Designing a minibinder against a putative Se/S carrier protein-like domain

Our target was the putative Se/S carrier protein-like domain-containing protein from Bacillota.

Target sequence: MIYIATFYSHFGAIRFKKKCIADGLSASVMPVPRSLSTSCGTCVTFTVSEEYCLDKNINEEIEQIVCVEENRYRQIYQASDS

Starting binder: GLSEAEAAALVEIIAGILAQIDIALERRPPDAERIRRLLRRLLEYRREIRYSKNANIREVRENARDALKEILRKEPSLGRDVREAMREVLGEQ

Computed backbone of the complex, before any changes:
Amino acid sequence: MIYIATFYSHFGAIRFKKKCIADGLSASVMPVPRSLSTSCGTCVTFTVSEEYCLDKNINEEIEQIVCVEENRYRQIYQASDS
Amino acid sequence: GLSEAEAAALVEIIAGILAQIDIALERRPPDAERIRRLLRRLLEYRREIRYSKNANIREVRENARDALKEILRKEPSLGRDVREAMREVLGEQ
């Protein structure tokens, strides 16, 4: 499945990409798609082969995570004060 | 030295430059002219990056090292610019 994580800061995005790569995931930094409203214009797209356990990967830098579906983004996490 | 607020602002500026380098490297072909401009922007902060003892600036300095190595690998035409940044930003020869 393909996911997009958005962040409150560019620093958070770079940290998350680095963590993904260290965990053996495919991950890339990209501009945030226009349909996602975010605090900064940089996000990380990443791919996992099975259902990803998000609870282990949530941290305070993440604003939201969406699953990329055929015609939409399905939000699977949103920070509580957004 | 830098205040905590100044350090946080600097970390975001540098992280933003590094994020844009990653994006430019993913272009096909890589956007070498944009990367060159981004390296020049990075050089504007060479003293703060090179000498700061702030933990987050030191972390983003290591991220800059990784980015510079990736540019050298993916876009060899920028080798001179990368080596200048390594020398000025990281203190490497």

Every structure and every effect on binding described here was predicted by computer, and none was measured.

We began with Ala15Val, a mutant predicted to bind the target far less avidly than the baseline, our starting binder. Ala15, in the binder's first helix, had nestled against the target's His10 and Phe11. With valine, the complex could no longer be modeled reliably, which suggested little room for a branched side chain.

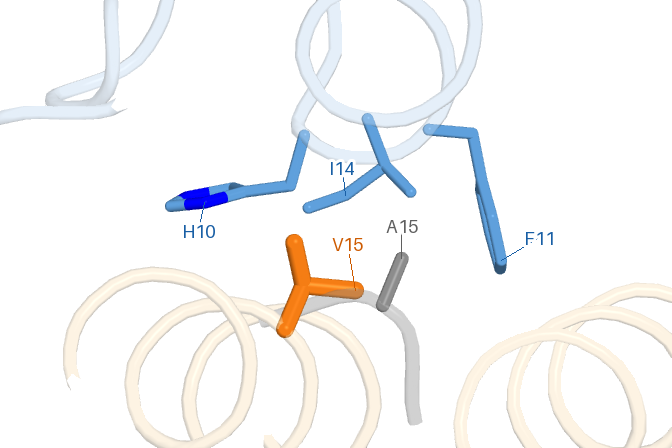
Ala15Val near the target's His10, Phe11 and Ile14, with the old side chain gray, the new one orange and target residues blue. Here and below, any dashes link polar atoms that lie close in one sampled model; the discussion ignores those that don't recur across predictions.

When Asp22Asn was modeled, the complex was strongly destabilized. Asp22, farther along the same helix, had formed a salt bridge with the target's Lys17, and the variant found no dependable binding position. Asparagine has much the same shape but no charge, so it probably gave up that attraction and offered nothing in return.

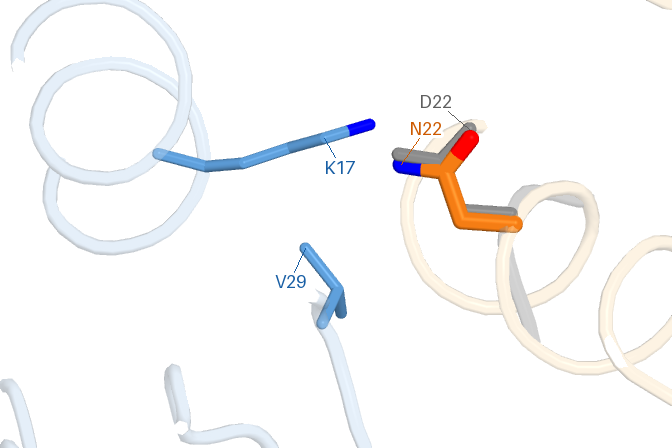
Asp22Asn, overlaid on the earlier pose, with the target's Lys17 and Val29.

We set Val11Met against the baseline, and its predicted binding was inferior. The binder's Val11 had rested on the target's Phe11, whereas the methionine variant's placement was uncertain. Both residues are hydrophobic, so the compact shape of valine may have mattered.

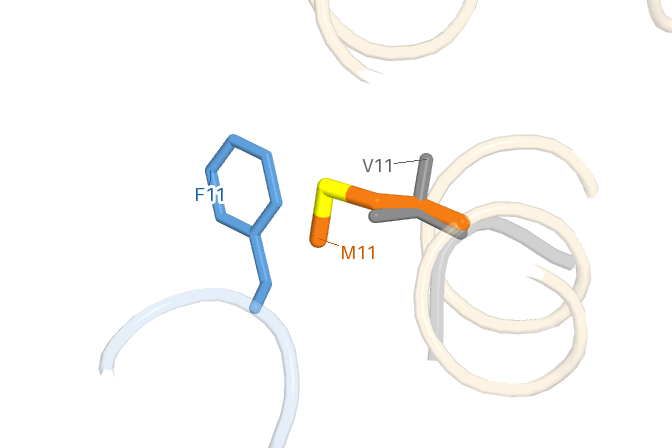
Val11Met beside the target's Phe11.

For Glu12His/Ala19Leu, the affinity forecast was a steep decline from the baseline. In the first helix, Glu12 had hydrogen-bonded to the target's Ser9 and the backbone of His10 and Phe11, while Ala19 had only grazed His10, Ile14, Val29 and Thr42. No convincing complex emerged. Lost hydrogen bonds or crowding by leucine could each have been responsible.

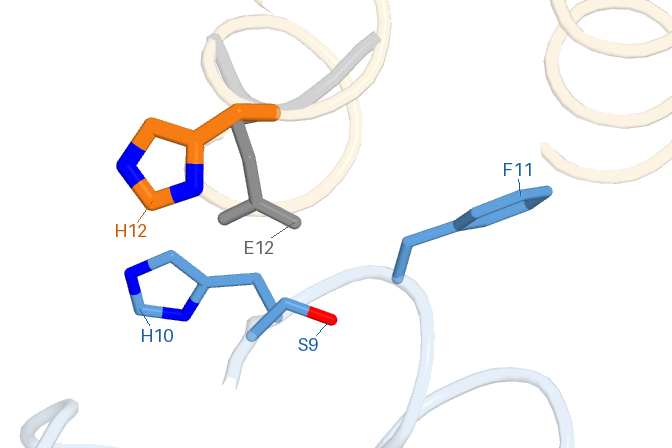
Glu12His, overlaid on the earlier pose, with the target's Ser9, His10 and Phe11.

Glu59Pro/Asp66Glu, in the binder's third helix, was expected to lower affinity sharply. Glu59 had lain against the target's Phe11 and formed a salt bridge with Arg15, while Asp66 had just reached Lys18. The variant could not be placed with confidence. Proline removes the charge and tends to disrupt helices, making it the likelier culprit, though neither change was tested alone.

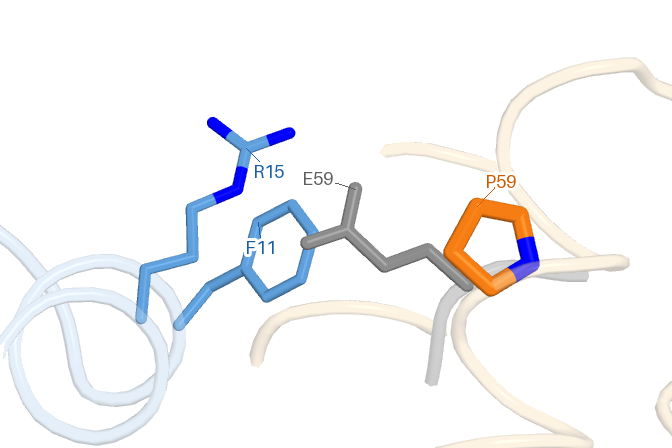
Glu59Pro, overlaid on the earlier pose, with the target's Phe11 and Arg15.

We evaluated Gln20Ile/Ile23Leu, which badly hurt predicted binding. In the first helix, Gln20 had brushed the target's Thr42, and Ile23 had sat on the strand residues Val29, Met30 and Pro31. The new arrangement was unresolved. Leucine branches differently and may have fitted that strand poorly, but the change at position 20 could also have been to blame.

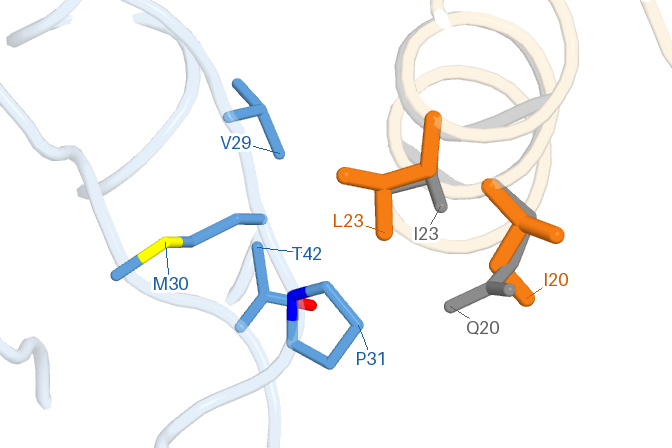
Gln20Ile/Ile23Leu, overlaid on the earlier pose, with the target's Val29, Met30, Pro31 and Thr42.

The Leu2Ser/Asp22Tyr mutant was predicted to bind much less avidly than the baseline. Leu2, in a binder loop, had no lasting contact with the target, and tyrosine removed the charge that had paired Asp22 with the target's Lys17. With no trustworthy model of the complex, we could not assign the loss to either change.

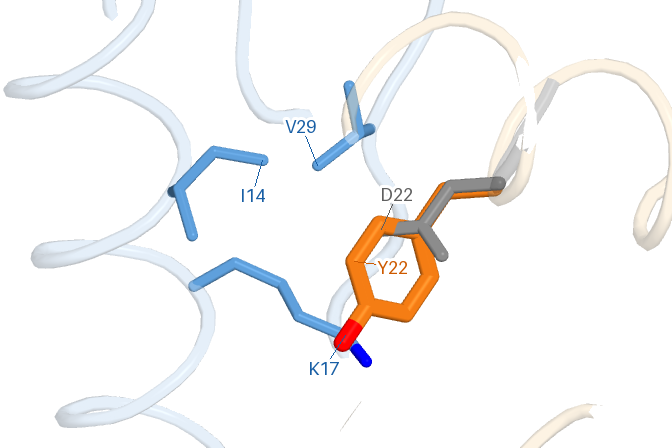
Asp22Tyr with the target's Ile14, Lys17 and Val29.

Modeling Gly16Asp/Glu59Leu destabilized the complex. Gly16, in the first helix, had skimmed the target's His10, and Glu59 had met Phe11 and Arg15. The variant settled into no clear position. Aspartate may have crowded a close approach, and leucine could not keep the salt bridge, but their effects were inseparable.

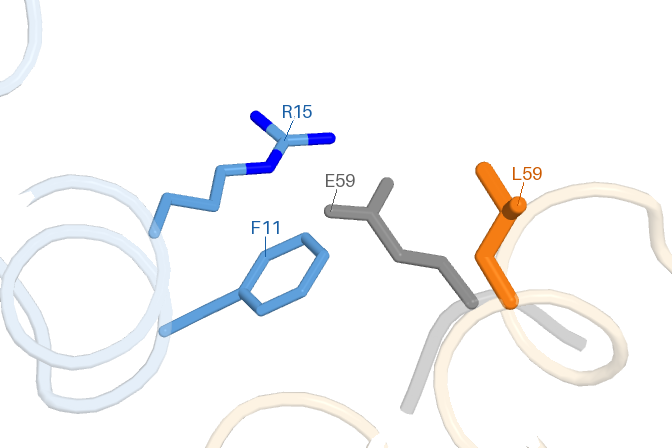
Glu59Leu, overlaid on the earlier pose, with the target's Phe11 and Arg15.

Set against the baseline, Glu26Asp was essentially indistinguishable in predicted binding. This first-helix residue brushed the target's Ser28 as glutamate, and Ser28 and Val29 as aspartate. Such a marginal contact apparently tolerated a shorter side chain with the same charge.

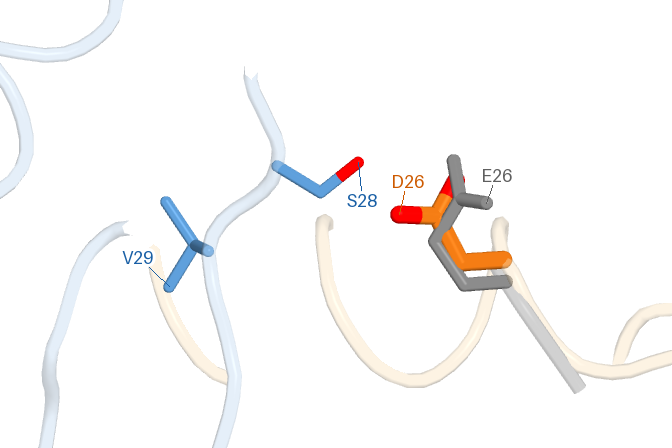
Glu26Asp with the target's Ser28 and Val29.

For Asn56Gly, the computed affinity declined from the baseline. Asn56, in the third helix, had leaned on the target's Phe11 and hydrogen-bonded to Arg15, and without it the binding position became doubtful. Glycine leaves no side chain to cover the aromatic ring, and it may also have loosened the helix.

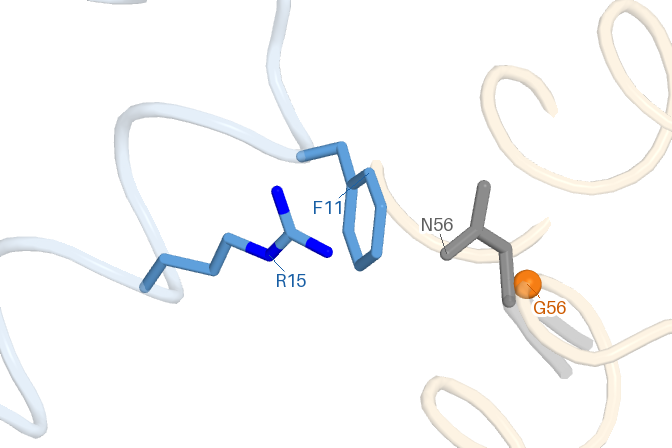
Asn56Gly with the target's Phe11 and Arg15.

Glu12Met was expected to lower affinity greatly, and it yielded no reliable complex. Methionine is similar in length to glutamate but lacks the carboxylate that accepted hydrogen bonds from the target's Ser9 and the backbone of His10 and Phe11. Backbone amides at the start of a helix welcome an acidic partner, so this isolated change pointed to a polar anchor.

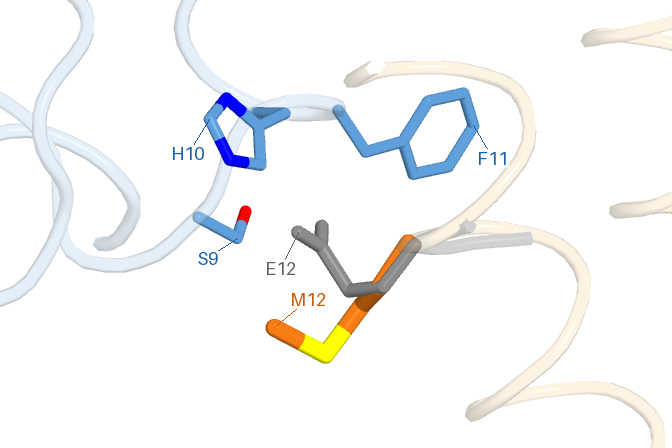
Glu12Met, overlaid on the earlier pose, with the target's Ser9, His10 and Phe11.

We then evaluated Ala15Gln, which severely hurt predicted binding. The snug contact of alanine with the target's His10 and Phe11 gave way to an ill-defined complex. Since hydrophobic valine and polar glutamine had both fared poorly, size seemed the common problem.

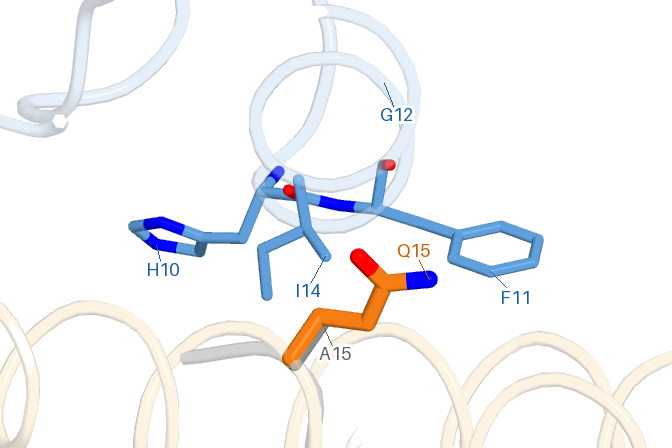
Ala15Gln, overlaid on the earlier pose, with the target's His10, Phe11, Gly12 and Ile14.

The Asn63Gln mutant was predicted to bind less avidly than the baseline. This third-helix residue touched the target's Ile14 both before and after, so the longer amide gained no partner. The binder's Asn56 also lost its hydrogen bond to the target's Arg15, although the contacts did not establish the cause of the decline.

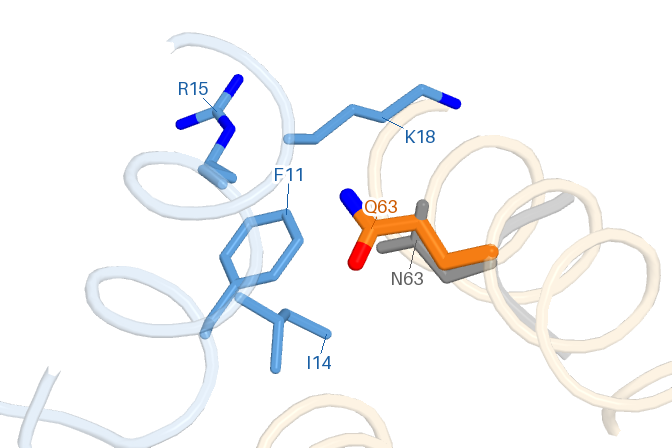
Asn63Gln with the target's Phe11, Ile14, Arg15 and Lys18.

When Asn63Leu was modeled, the complex was greatly stabilized. Where asparagine had met only the target's Ile14, leucine spanned Phe11, Ile14 and Lys18, and the binder's Ala15 and Leu18 also closed onto Ile14. A nonpolar side chain probably suited this greasy face of the target helix better than either amide. The hydrogen bond from Asn56 disappeared here too, so it was evidently dispensable. This design became the baseline.

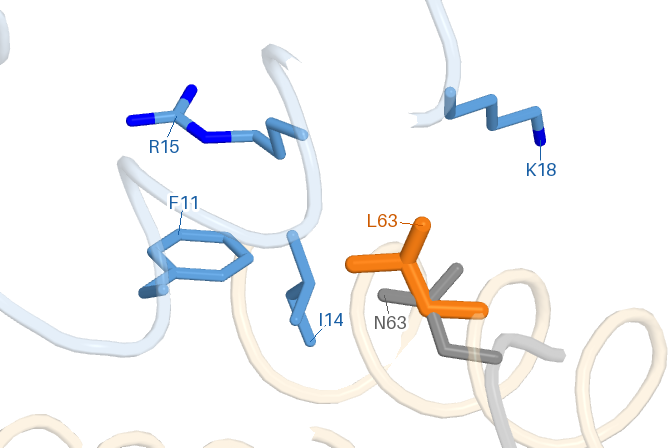
Asn63Leu with the target's Phe11, Ile14, Arg15 and Lys18.

Against that new baseline, the predicted binding of Asn56Asp/Leu63Asp was far inferior. Asp56 stayed on the target's Phe11 and gained a salt bridge to Arg15, while Asp63 and Glu59 both paired with Lys18. However, position 63 let go of Phe11 and Ile14, and the binder's Ala15 and Leu18 left Ile14 too. The added salt bridges apparently could not repay the lost hydrophobic contact, though the two changes were not separated.

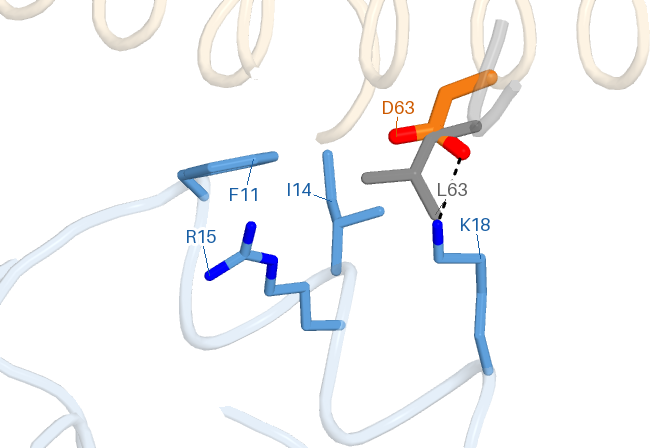
Leu63Asp with the target's Phe11, Ile14, Arg15 and Lys18.

For Glu12Phe/Asp22Ala, predicted affinity fell far below the baseline. Glu12 had been bonded to the target backbone at His10 and Phe11, and Asp22 had engaged Lys17 and Val29. Neither replacement could preserve the polar interactions, and no credible complex formed. Either loss might have been enough.

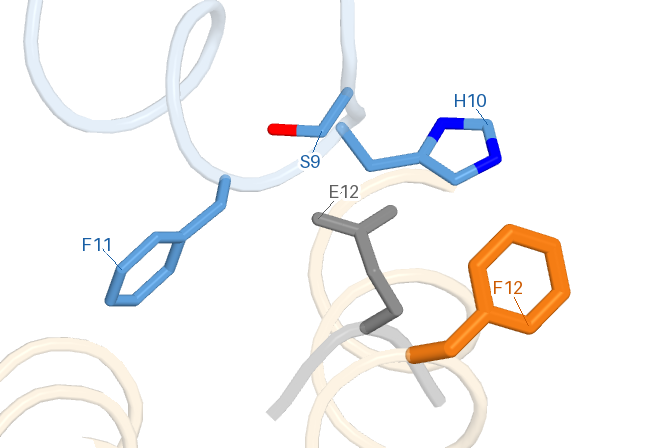
Glu12Phe with the target's Ser9, His10 and Phe11.

Asp22Tyr/Val60Leu was expected to raise affinity. Tyr22 gave up the salt bridge but spread across the target's Ile14, Lys17 and Val29, while the binder's Glu70 took over the pairing with Lys17. In the third helix, Leu60 pressed on the target's Phe11, which valine had scarcely reached. The binder's Ala15 and Leu18 lost touch with Ile14, but the new nonpolar coverage presumably outweighed that. Tyr22 had fared badly alongside Leu2Ser, before Leu63 was present, so context may have mattered, and neither change could be credited alone. We carried both forward as the baseline.

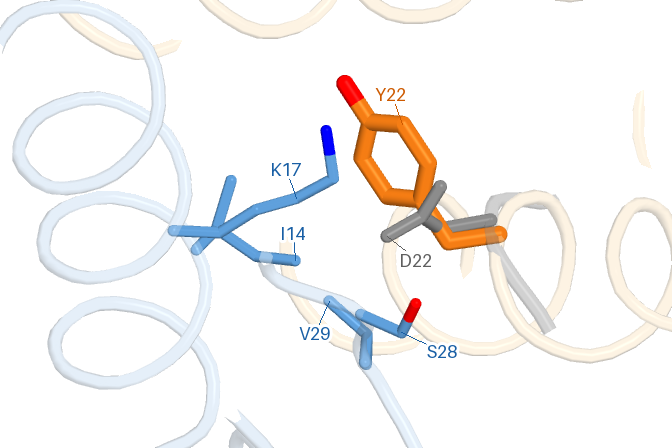
Asp22Tyr with the target's Ile14, Lys17, Ser28 and Val29.

We evaluated Asn56Lys, which neither helped nor hurt predicted binding appreciably, and the baseline kept asparagine. Both side chains lay against the target's Phe11. Taken with the glycine result, this suggested that having a side chain there mattered more than its particular polar group.

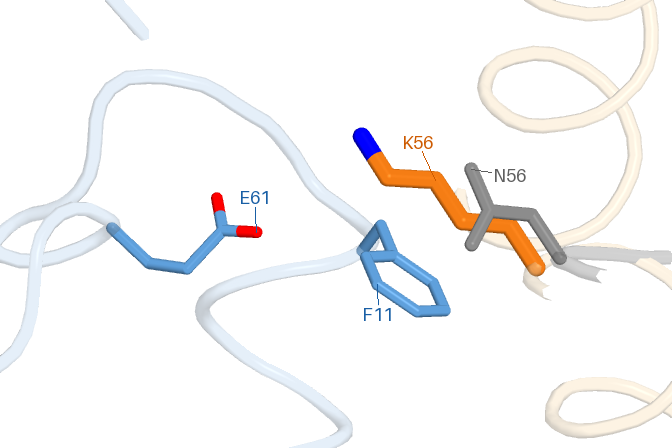
Asn56Lys with the target's Phe11 and Glu61.

The Glu12Ala/Ala19Val mutant was predicted to bind far less avidly than the baseline. Val19 made firmer contact than alanine with the target's His10, Ile14, Val29 and Thr42, but Ala12 lost the backbone hydrogen bonds and kept no consistent contact. The binder shifted, and its Ile23 slipped off Val29. Losing the glutamate anchor was a plausible cause, although valine could also have pushed the helix aside.

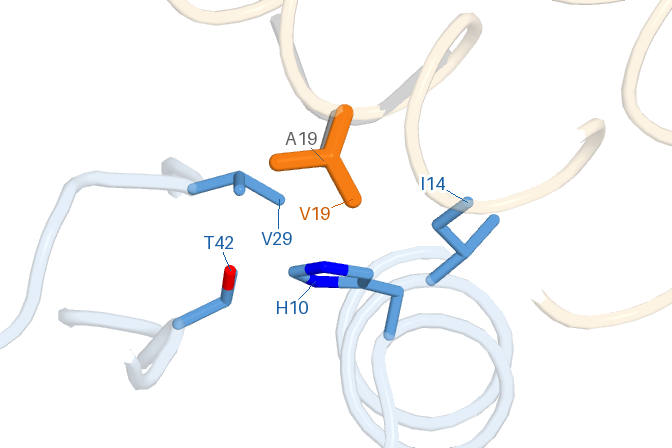
Ala19Val with the target's His10, Ile14, Val29 and Thr42.

The best design overall therefore carried Asp22Tyr/Val60Leu/Asn63Leu. Its interface was modeled with confidence, and it was predicted to bind far better than the starting binder.

Final binder: GLSEAEAAALVEIIAGILAQIYIALERRPPDAERIRRLLRRLLEYRREIRYSKNANIRELRELARDALKEILRKEPSLGRDVREAMREVLGEQ

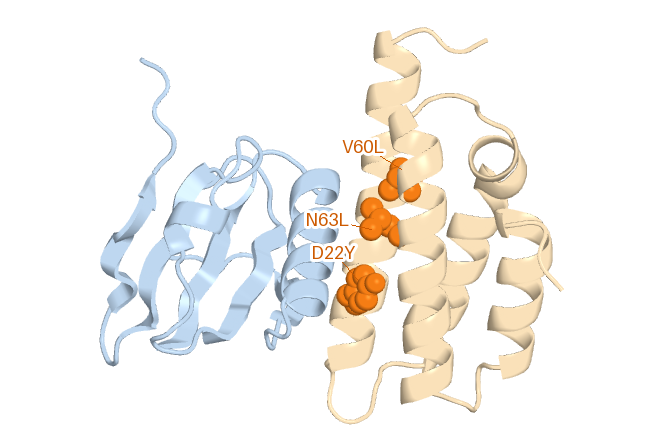
The final complex, with the target pale blue, the binder pale orange and side chains that differ from the start shown as orange spheres.

So what did this target want? The predictions favored nonpolar coverage of its Phe11 and Ile14, most clearly by leucine at binder position 63, and then by Leu60 and Tyr22 as a pair. They favored keeping compact Val11 and a side chain at position 56 against Phe11, tiny Ala15 against His10 and Phe11, and Ile23 on the strand from Val29 to Pro31. They also favored Glu12 as an anchor to the target backbone, since every design that replaced it fared far worse. Around this core, Glu59, Asp66 and Glu70 met the target's Arg15, Lys18 and Lys17, respectively, though their individual worth was not isolated.

The predictions argued against enlarging Ala15, removing the carboxylate at position 12, putting glycine at 56, or stripping the charge from 22 with nothing to replace it. They also disfavored polar side chains at 63, even in a design that gained salt bridges.